# Recognition of a single-stranded DNA-binding protein by an antibody Fv

The target is a single-stranded DNA-binding protein from Synechococcales.

Target sequence: MTASITLVGRAATPLAAVFYESGSVRVTFAVTINRRRFGGPSEPFFLELWGKPAQRAHDEVQLGALIGVVGDLRMQDGKPWILVDRLEVLCAPCSDAAEVA

Starting Fv: VH: EVQLQESGPSLVKPSQTLSLTCSVTGDSITDEDWSWIRKFPGNKLEYMGYINFKGKTNYHPSLKSRISITRDTSKNQYYLQLNSVTTEDTATYYCARYSFYYWGQGTSVTVSS VL: DIVLTQSPATLSVTPGDSVSLSCRASQSVKKEFHWYQQKSHESPRLLIKYASTRASGIPSRFSGSGSGTDFTLSINSVETEDFGMYFCQQILGSPVTFGGGTKLEIK

Computed backbone of the complex, before any changes:
């Protein structure tokens, strides 16, 4: 038995995609939640995506993008991990300020 | 929370078509990839094939001439048809989401006269 | 087909023993490799995913290692509930294939 979760957060790592010879696709990456508080980063949630959500993530999610996910929350080696059922890209990442600097 | 349940006949005669249903709860089948696996007497597992979220199928080459996997997204079910069965198709049949985190309980099918 | 060869076919042990099960692939499957436990009259239960990651809810006495062609499942201090069949699986190649299984049985 697993818990369902809905969250909104930003892609915190580059996406890793595996395209299988069978035609399936798996995507993994981490997302962080922007928490109002004393600075410090939020704990990451690790995402595993298959099927359409994986294809969509591969095609549309950039590092720093704001995304919404619905899925099954699990704990794996003490880390929160989500087997994603549904993904929506809510906002592209903001422009990188490094070019201005 | 994803649950899968196989259903269908437990006895099928040689040369007939075996038809099984996988009923899925806790997830929509529309956006995922869904598979069938069977376990023969003697504990040998065989992956049979799947249907992906686009409706495209991938079948084990040894079954390709006889197998059909389909789905009905309105019922949240997907199906196995295996034509021209023989006694060598006697097995326990499982449905599973392709990620292989979720398996059904299995349904035992005997092919016998 | 990528052939997975499991050894030994049968492993007879006393509760409390530590054991290792082997699975060798006929070609590299990288880390796209899983281990399952199957007890009598039950469906397969995912133990180890992607060669070395324990699935949610799996006791720490189970561990997996390996990459490419040679994979090992280790069980430290076997408990009575651990007896049954163990299968390896690769998902990199098409078709997906399983090993022939290792039966873990009480001595």
């Amino acid at each position: 038995m697993t818990a369902s979760i809905t969250l909104v957060g930003r892609a915190a790592t580059p996406l890793a995609a595996v395209f299988y010879e069978s035609g399936s696709v798996r995507v993994t990456f981490a997302v962080t939640i922007n928490r109002r508080r004393f600075g410090g980063p939020s704990e990451p949630f690790f995402l595993e995506l298959w099927g359409k959500p994986a294809q969509r993530a591969h095609d549309e999610v950039q590092l720093g993008a704001l995304i919404g996910v619905v899925g099954d929350l699990r704990m794996q080696d003490g880390k929160p991990w989500i087997l994603v059922d549904r993904l929506e890209v809510l906002c592209a990442p903001c422009s990188d300020a490094a070019e201005v600097a | 929370e994803v649950q899968l349940q196989e259903s269908g006949p437990s006895l099928v005669k040689p040369s007939q078509t075996l038809s099984l249903t996988c009923s899925v709860t806790g997830d929509s089948i529309t956006d995922e990839d869904w598979s069938w696996i069977r376990k023969f007497p003697g504990n040998k597992l065989e992956y049979m094939g799947y249907i992906n979220f686009k409706g495209k199928t991938n079948y084990h080459p040894s079954l390709k001439s006889r197998i059909s996997i389909t789905r009905d997204t309105s019922k949240n079910q997907y199906y196995l048809q295996l034509n021209s069965v023989t006694t060598e198709d006697t097995a326990t049949y499982y449905c599973a989401r392709y990620s292989f985190y979720y398996w059904g309980q299995g349904t035992s099918v005997t092919v016998s006269s | 087909d990528i052939v997975l060869t499991q050894s030994p076919a049968t492993l007879s042990v006393t509760p409390g023993d530590s054991v290792s099960l082997s699975c060798r692939a006929s070609q590299s499957v990288k880390k796209e490799f899983h281990w399952y436990q199957q007890k009598s009259h039950e469906s397969p239960r995912l133990l180890i995913k992607y060669a070395s990651t324990r699935a949610s809810g799996i006791p720490s006495r189970f561990s997996g290692s390996g990459s490419g062609t040679d994979f090992t499942l280790s069980i430290n201090s076997v408990e009575t509930e651990d007896f049954g069949m163990y299968f390896c699986q690769q998902i990199l190649g098409s078709p997906v294939t399983f090993g022939g299984g290792t039966k873990l049985e009480i001595k």

Every structure and outcome here comes from computation, with no affinity measured. The prefixes H: and L: mark the antibody's heavy and light chains, each numbered sequentially, and unprefixed residues belong to the target. Each variant is made from and compared with the parent, the best design so far.

The starting Fv lies across the target's β-strands. CDR-H3 covers Trp50, Trp81 and Leu83, while CDR-H1 and CDR-H2 reach a helix at Lys52. The light chain meets Tyr20, Arg26 and Glu48, and both chains touch the loop containing Glu21 and Ser22.

## H:Asp31Gly, H:Asn58Thr and L:Ser94Arg

The first variant has glycine in place of H:Asp31, threonine in place of H:Asn58 and arginine in place of L:Ser94. The predicted effect on binding is strongly unfavorable. In the parent, H:Asp31 lies against Lys52, and the other two residues touch the Glu21–Ser22 loop. The variant has no reliable placement, so the loss cannot be traced to any one contact.

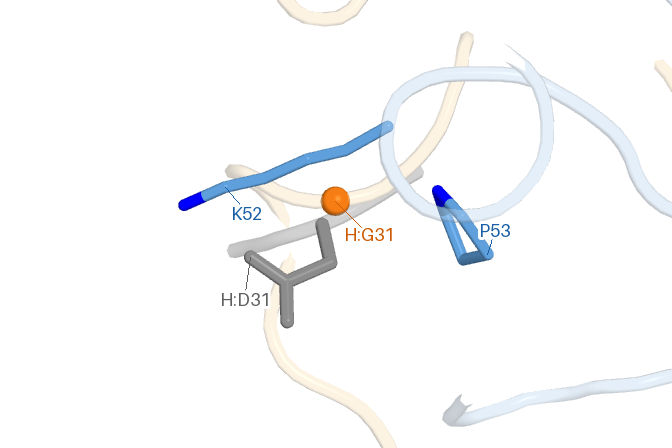
Glycine in place of H:Asp31 near Lys52 and Pro53, with old side chains gray, new ones orange and target residues blue in all close-ups. Each close-up shows one of several predicted models, with close polar atoms joined by dashes; the description keeps to bonds found in a majority of the models.

## L:Glu32Tyr

Applied to the parent, tyrosine in place of L:Glu32 is predicted to disfavor binding severely. This CDR-L1 glutamate forms a salt bridge with Arg26 and both hydrogen-bonds to and rests against Tyr20. A bulky neutral ring cannot supply the ion pair, which may explain why no dependable complex emerges.

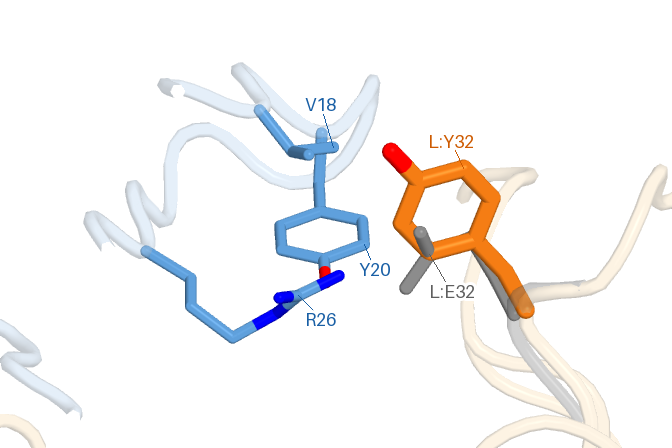
Tyrosine in place of L:Glu32, overlaid on the parent's pose beside Tyr20 and Arg26.

## H:Asp27Met, H:Tyr50Arg and L:Tyr50His

When methionine goes in place of H:Asp27, arginine in place of H:Tyr50 and histidine in place of L:Tyr50, contact with the target should stay about as strong. Methionine removes a negative charge near Asp85. The arginine keeps a hydrogen bond to the Ser22 backbone but not to Ser24, and the histidine leans on Arg26 without tyrosine's bonds to Arg26 and Glu48. Less repulsion may offset fewer bonds. The parent stays.

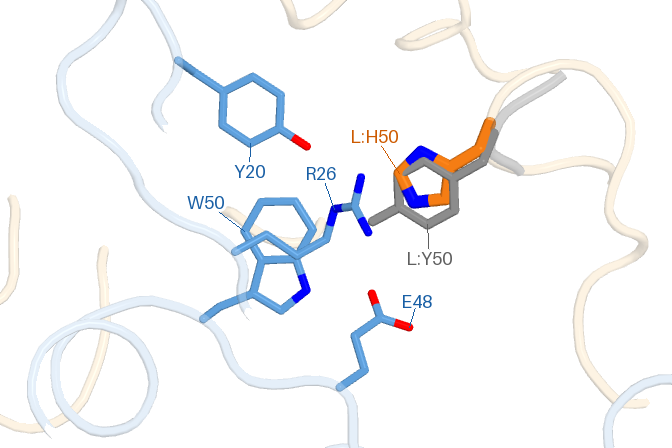
Histidine in place of L:Tyr50 among Tyr20, Arg26, Glu48 and Trp50.

## H:Glu32Gln

With glutamine in place of H:Glu32, the Fv appears to bind more tightly in the model. The CDR-H1 glutamate sits close to the like-charged Asp85, whereas glutamine hydrogen-bonds to that residue's backbone. An amide of nearly the same shape probably turns a repulsion into an attraction. This variant becomes the parent.

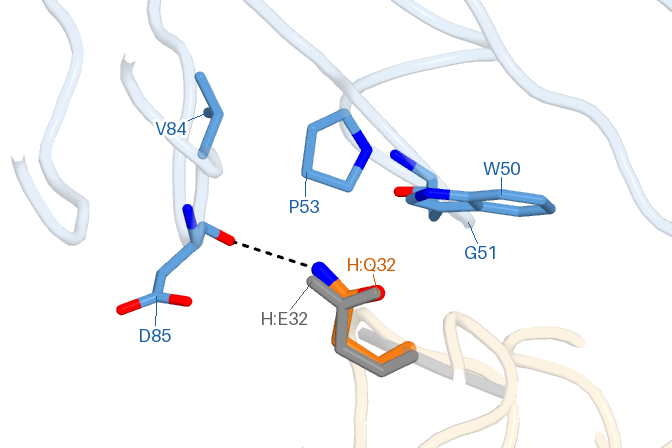
Glutamine in place of H:Glu32 near Trp50, Val84 and Asp85.

## H:Asn52Asp, H:Phe53Tyr and H:Tyr98Phe

The variant with aspartate in place of H:Asn52, tyrosine in place of H:Phe53 and phenylalanine in place of H:Tyr98 seems, by prediction, to bind more strongly than the parent. Neither residue at H:52 holds a lasting contact. H:Tyr53 keeps a ring against Gly51 and Lys52 but leaves Gln55, and H:Phe98 still covers Ser24 and Trp50 while giving up a hydrogen bond to Ser22.

New hydrogen bonds appear elsewhere: H:Gln32 to the Trp50 backbone, H:Asp33 to Ser24, and L:Leu92 to Glu21 through both backbones. The gain may reflect a resettling of the loops, and all three mutations are carried forward without individual credit.

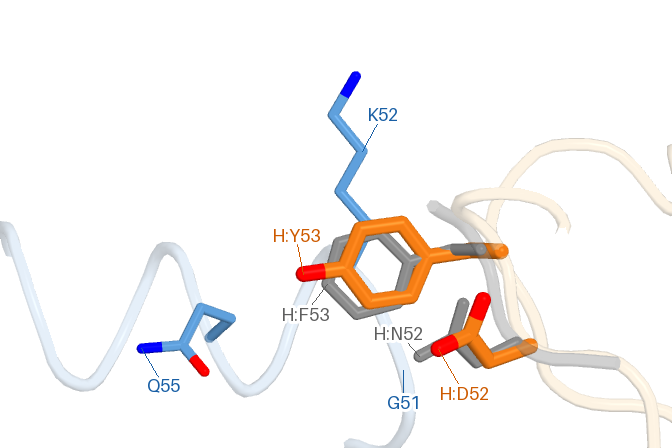
Tyrosine in place of H:Phe53 and aspartate in place of H:Asn52, with Gly51, Lys52 and Gln55.

## H:Asn58Ile, H:Phe98Tyr and H:Ser99Asp

For isoleucine in place of H:Asn58, tyrosine in place of H:Phe98 and aspartate in place of H:Ser99, the computed effect on binding is essentially null. Positions H:58 and H:99 still touch Ser22 and Trp50, respectively. The restored hydroxyl bonds to Ser22 again, but H:Tyr50 loses its bond to the Ser24 backbone, perhaps an even trade. The parent is retained.

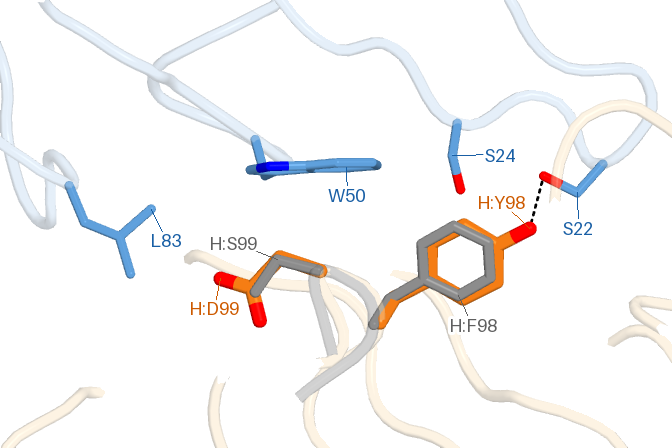
Tyrosine in place of H:Phe98 and aspartate in place of H:Ser99, near Ser22, Ser24 and Trp50.

## H:Asp31Trp, H:Asn58Arg and H:Tyr101Val

Applied together, tryptophan in place of H:Asp31, arginine in place of H:Asn58 and valine in place of H:Tyr101 are predicted to be binding-neutral. Tryptophan extends the contact at Lys52 to Pro53, Arg56 and Arg86, and arginine bonds to the backbones of Glu21 and Ser22. Valine keeps Leu83 but loses tyrosine's hydrogen bond and packing with Glu48. Gains at the rim may simply pay for this loss in CDR-H3, and the set is not kept.

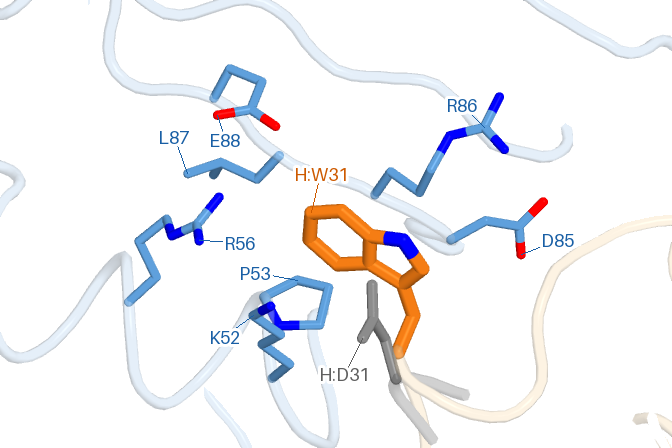
Tryptophan in place of H:Asp31 beside Lys52, Pro53, Arg56 and Arg86.

## H:Asn58Asp, H:Ser99Trp and L:Leu92Ile

When aspartate is put in place of H:Asn58, tryptophan in place of H:Ser99 and isoleucine in place of L:Leu92, modelled binding should weaken. Aspartate still touches Ser22, and the much larger tryptophan gains no partner beyond Trp50. The backbone bond from L:92 to Glu21 disappears, as do those from H:Gln32 to Trp50 and H:Asp33 to Ser24. Crowding at Trp50 or β-branching in CDR-L3 could be responsible.

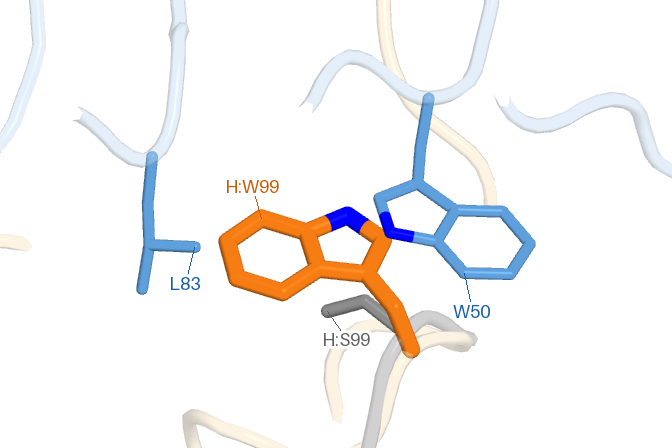
Tryptophan in place of H:Ser99 next to Trp50 and Leu83.

## L:Glu32Pro, L:Leu92Lys and L:Ser94Asp

With proline in place of L:Glu32, lysine in place of L:Leu92 and aspartate in place of L:Ser94, the Fv appears to bind far less tightly in the prediction. Proline only grazes Tyr20 and has no salt bridge to Arg26. Both CDR-L3 positions lose their backbone bonds to Glu21, whose charge may also repel the new aspartate. Much of the light chain's hold on this edge goes at once.

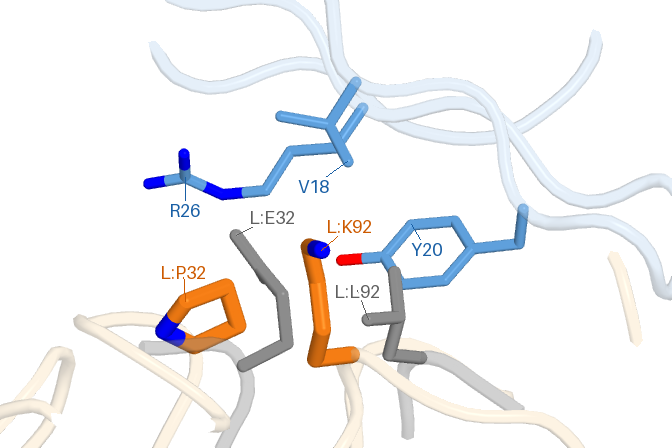
Proline in place of L:Glu32 and lysine in place of L:Leu92, with Val18, Tyr20 and Arg26.

## L:Lys30Ser

The variant with serine in place of L:Lys30 is expected to bind about as strongly as the parent. Neither side chain engages the target consistently, so this CDR-L1 position probably contributes little. The parent is unchanged.

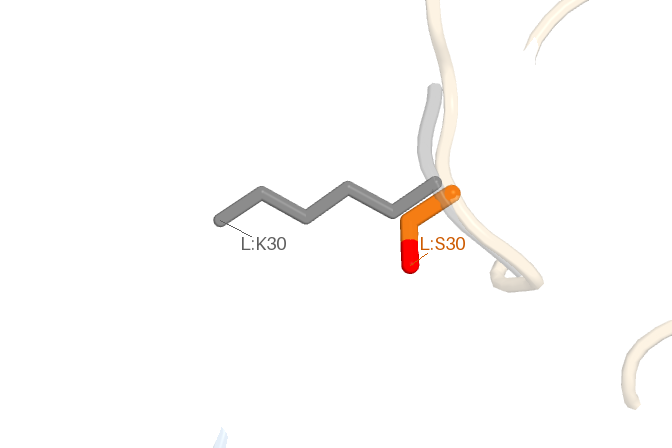
Serine in place of L:Lys30, with no target residue close enough to show.

## H:Tyr53Arg

Arginine in place of H:Tyr53 has an unfavorable predicted effect on binding. It still lies against Gly51 and Lys52, but H:Tyr50 loses its bond to the Ser24 backbone. A flat ring plausibly fits over the glycine better than a flexible chain, particularly one that brings positive charge toward a lysine.

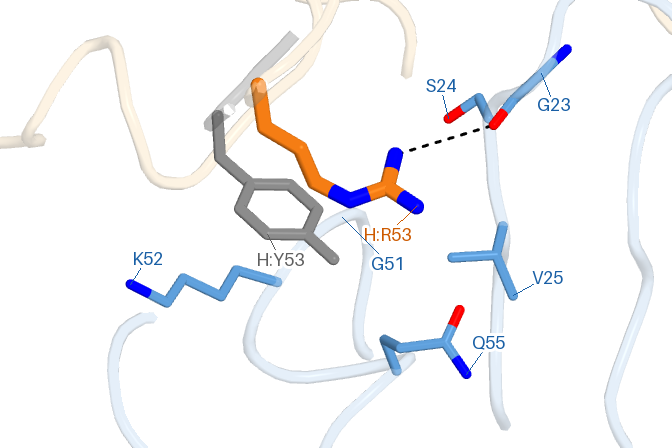
Arginine in place of H:Tyr53 near Gly51, Lys52 and Gln55.

## H:Asp31Leu, L:Glu32Arg and L:Thr53Gly

Applied to the parent, leucine in place of H:Asp31, arginine in place of L:Glu32 and glycine in place of L:Thr53 greatly disfavor computed binding. The original residues meet Lys52, the Tyr20–Arg26 pair and Gln76, respectively, and the variant cannot be positioned with confidence. Reversing the charge opposite Arg26 is the likeliest cause, although it is not isolated here.

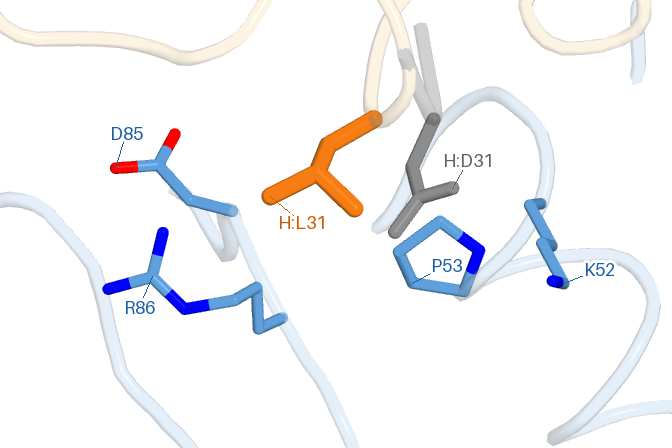
Leucine in place of H:Asp31, overlaid on the parent's pose near Lys52, Pro53, Asp85 and Arg86.

## H:Tyr53Gln, L:Tyr50Glu and L:Ser94His

When glutamine stands in place of H:Tyr53, glutamate in place of L:Tyr50 and histidine in place of L:Ser94, contact with the target is expected to weaken. Glutamine scarcely reaches Gly51 and Lys52, while histidine preserves the contacts with Glu21. The glutamate forms a salt bridge with Arg26 but also approaches Glu48. Neutral tyrosine can hydrogen-bond to both members of this oppositely charged pair, whereas an acid attracts one and repels the other.

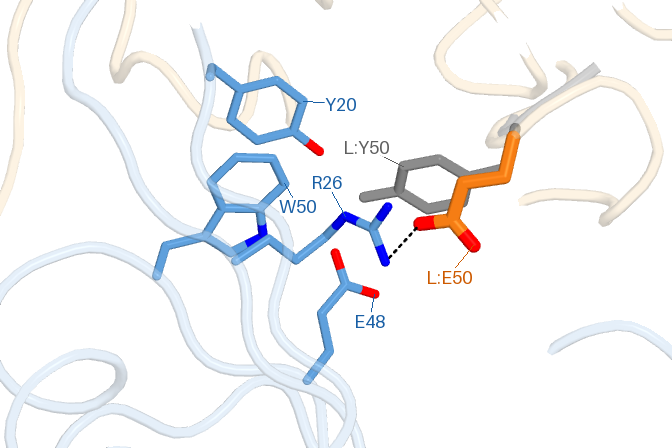
Glutamate in place of L:Tyr50 with Tyr20, Arg26, Glu48 and Trp50.

## L:Gly93Ser

With serine in place of L:Gly93, the modelled Fv appears to bind less tightly. Both residues only brush Glu21, so the contacts do not explain the result. Glycine may allow a CDR-L3 backbone shape that suits its neighbors.

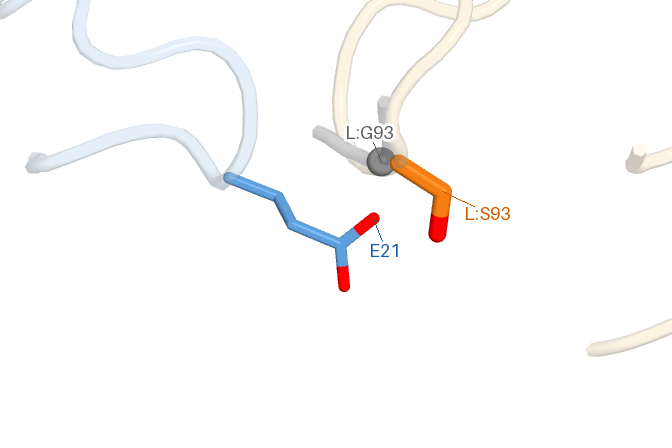
Serine in place of L:Gly93 beside Glu21.

## L:Glu32Met

The variant with methionine in place of L:Glu32 seems, by computation, to bind much less strongly than the parent. No trustworthy pose is found. Methionine has roughly glutamate's reach but no carboxylate for Arg26 and Tyr20, which suggests that filling the space is not enough.

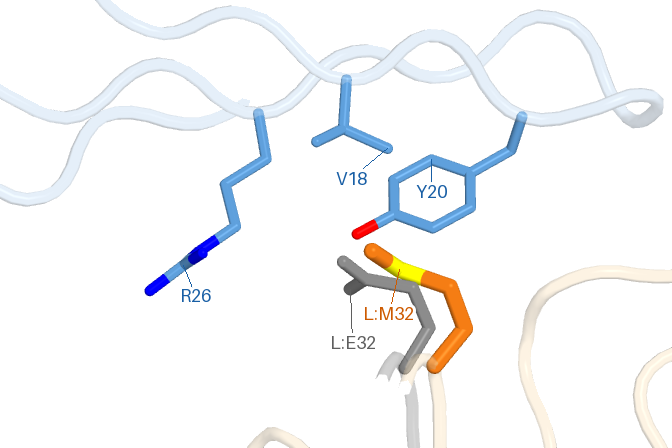
Methionine in place of L:Glu32, overlaid on the parent's pose with Val18, Tyr20 and Arg26.

## H:Lys54Glu, H:Asn58His and H:Ser99Gly

For glutamate in place of H:Lys54, histidine in place of H:Asn58 and glycine in place of H:Ser99, the predicted effect on binding is favorable. Position H:54 has no persistent contact before or after. Histidine hydrogen-bonds to the Ser22 backbone, which asparagine does only in some models, and glycine largely withdraws from Trp50.

The bonds from H:Gln32 to Trp50 and H:Asp33 to Ser24 lapse, so the contacts explain the gain only partly. A steadier hold on Ser22 or extra freedom in CDR-H3 may help. All three mutations enter the new parent.

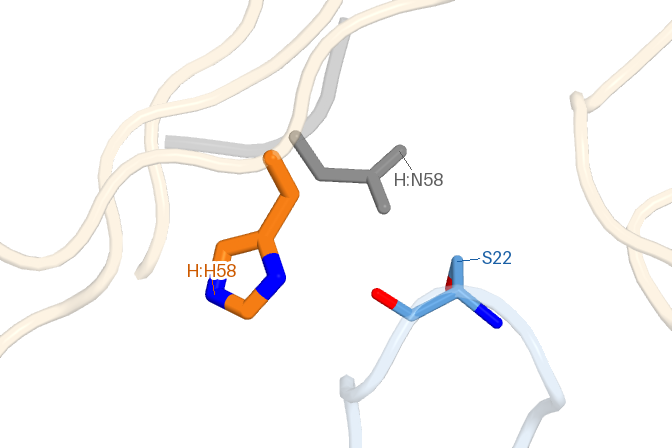
Histidine in place of H:Asn58 beside Ser22.

## H:Asp31Tyr, H:Tyr53Gln and L:Ile91Met

Applied to this parent, tyrosine in place of H:Asp31, glutamine in place of H:Tyr53 and methionine in place of L:Ile91 are predicted to disfavor binding. Tyrosine keeps the backbone bond to Lys52 and adds Arg86, while methionine reaches Trp50 as well as Tyr20. Glutamine touches Lys52 and bonds to Gln55 but uncovers Gly51. Losing the ring at H:53 may again outweigh the additions.

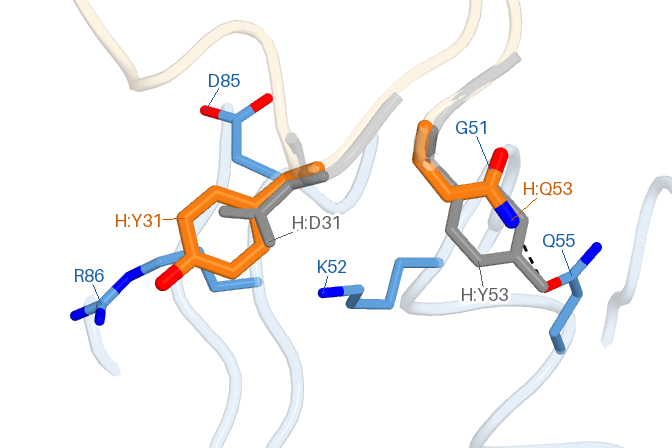
Tyrosine in place of H:Asp31 and glutamine in place of H:Tyr53, with Gly51, Lys52, Gln55 and Arg86.

## H:Tyr102Lys, L:Tyr50Met and L:Ser94Pro

When lysine is introduced in place of H:Tyr102, methionine in place of L:Tyr50 and proline in place of L:Ser94, modelled binding should weaken sharply. Lysine turns a hydrogen bond with Asp72 into a salt bridge, but it abandons Leu83 and nears the positive Arg74. Methionine touches Arg26 without bonding to it or to Glu48. Proline, which lacks an amide hydrogen, loses the backbone bond to Glu21, and the one from L:Leu92 goes too. The damage is probably cumulative.

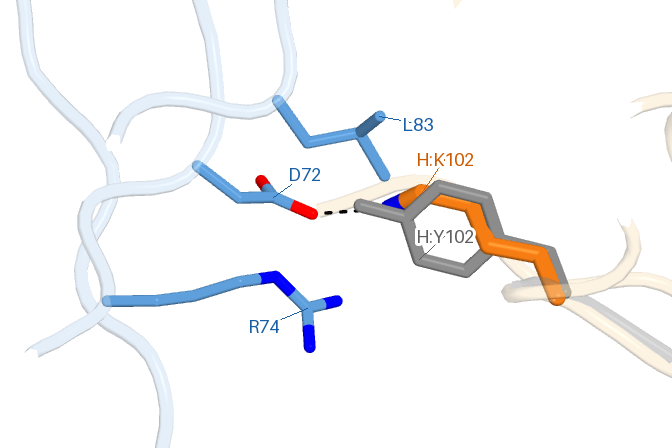
Lysine in place of H:Tyr102 among Asp72, Arg74 and Leu83.

## The resulting design

The best design overall carries H:Gln32, H:Asp52, H:Tyr53, H:Glu54, H:His58, H:Phe98 and H:Gly99 with the original light chain. It is predicted to bind far better than the starting Fv, and its interface is modelled with confidence.

Final Fv: VH: EVQLQESGPSLVKPSQTLSLTCSVTGDSITDQDWSWIRKFPGNKLEYMGYIDYEGKTHYHPSLKSRISITRDTSKNQYYLQLNSVTTEDTATYYCARFGFYYWGQGTSVTVSS VL: DIVLTQSPATLSVTPGDSVSLSCRASQSVKKEFHWYQQKSHESPRLLIKYASTRASGIPSRFSGSGSGTDFTLSINSVETEDFGMYFCQQILGSPVTFGGGTKLEIK

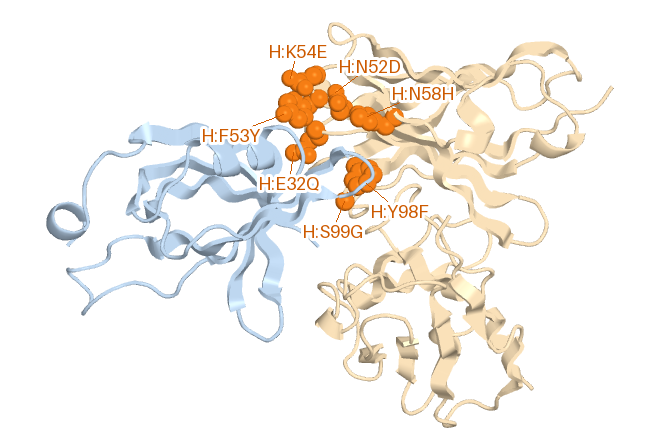
The final complex, with the target pale blue, the Fv pale orange and side chains that differ from the start as orange spheres.

## What the target wants

The predictions most clearly favor glutamate at L:32, facing Arg26 and Tyr20. Every variant that replaces it fares far worse, including the single mutations to tyrosine and methionine. Single mutations also support neutral glutamine over glutamate at H:32 near Asp85, tyrosine over arginine at H:53 against Gly51 and Lys52, and glycine over serine at L:93.

Evidence from combined mutations is less certain. It favors an aromatic ring at H:98 over Trp50, a small residue at H:99, and a hydrogen-bonding side chain such as histidine at H:58 for the Ser22 backbone. L:92 and L:94 seem best left able to make their backbone bonds to Glu21. Tyrosines at L:50, H:101 and H:102 suit the mixed charged and nonpolar surface of the strands, although the first two can be replaced in some combinations without a net predicted loss.

The predictions discourage proline at L:94 and charged residues where the target presents both signs together, as at Arg26–Glu48 and Asp72–Arg74. On this surface they generally favor neutral side chains that can both pack and hydrogen-bond, arranged around the established salt bridges.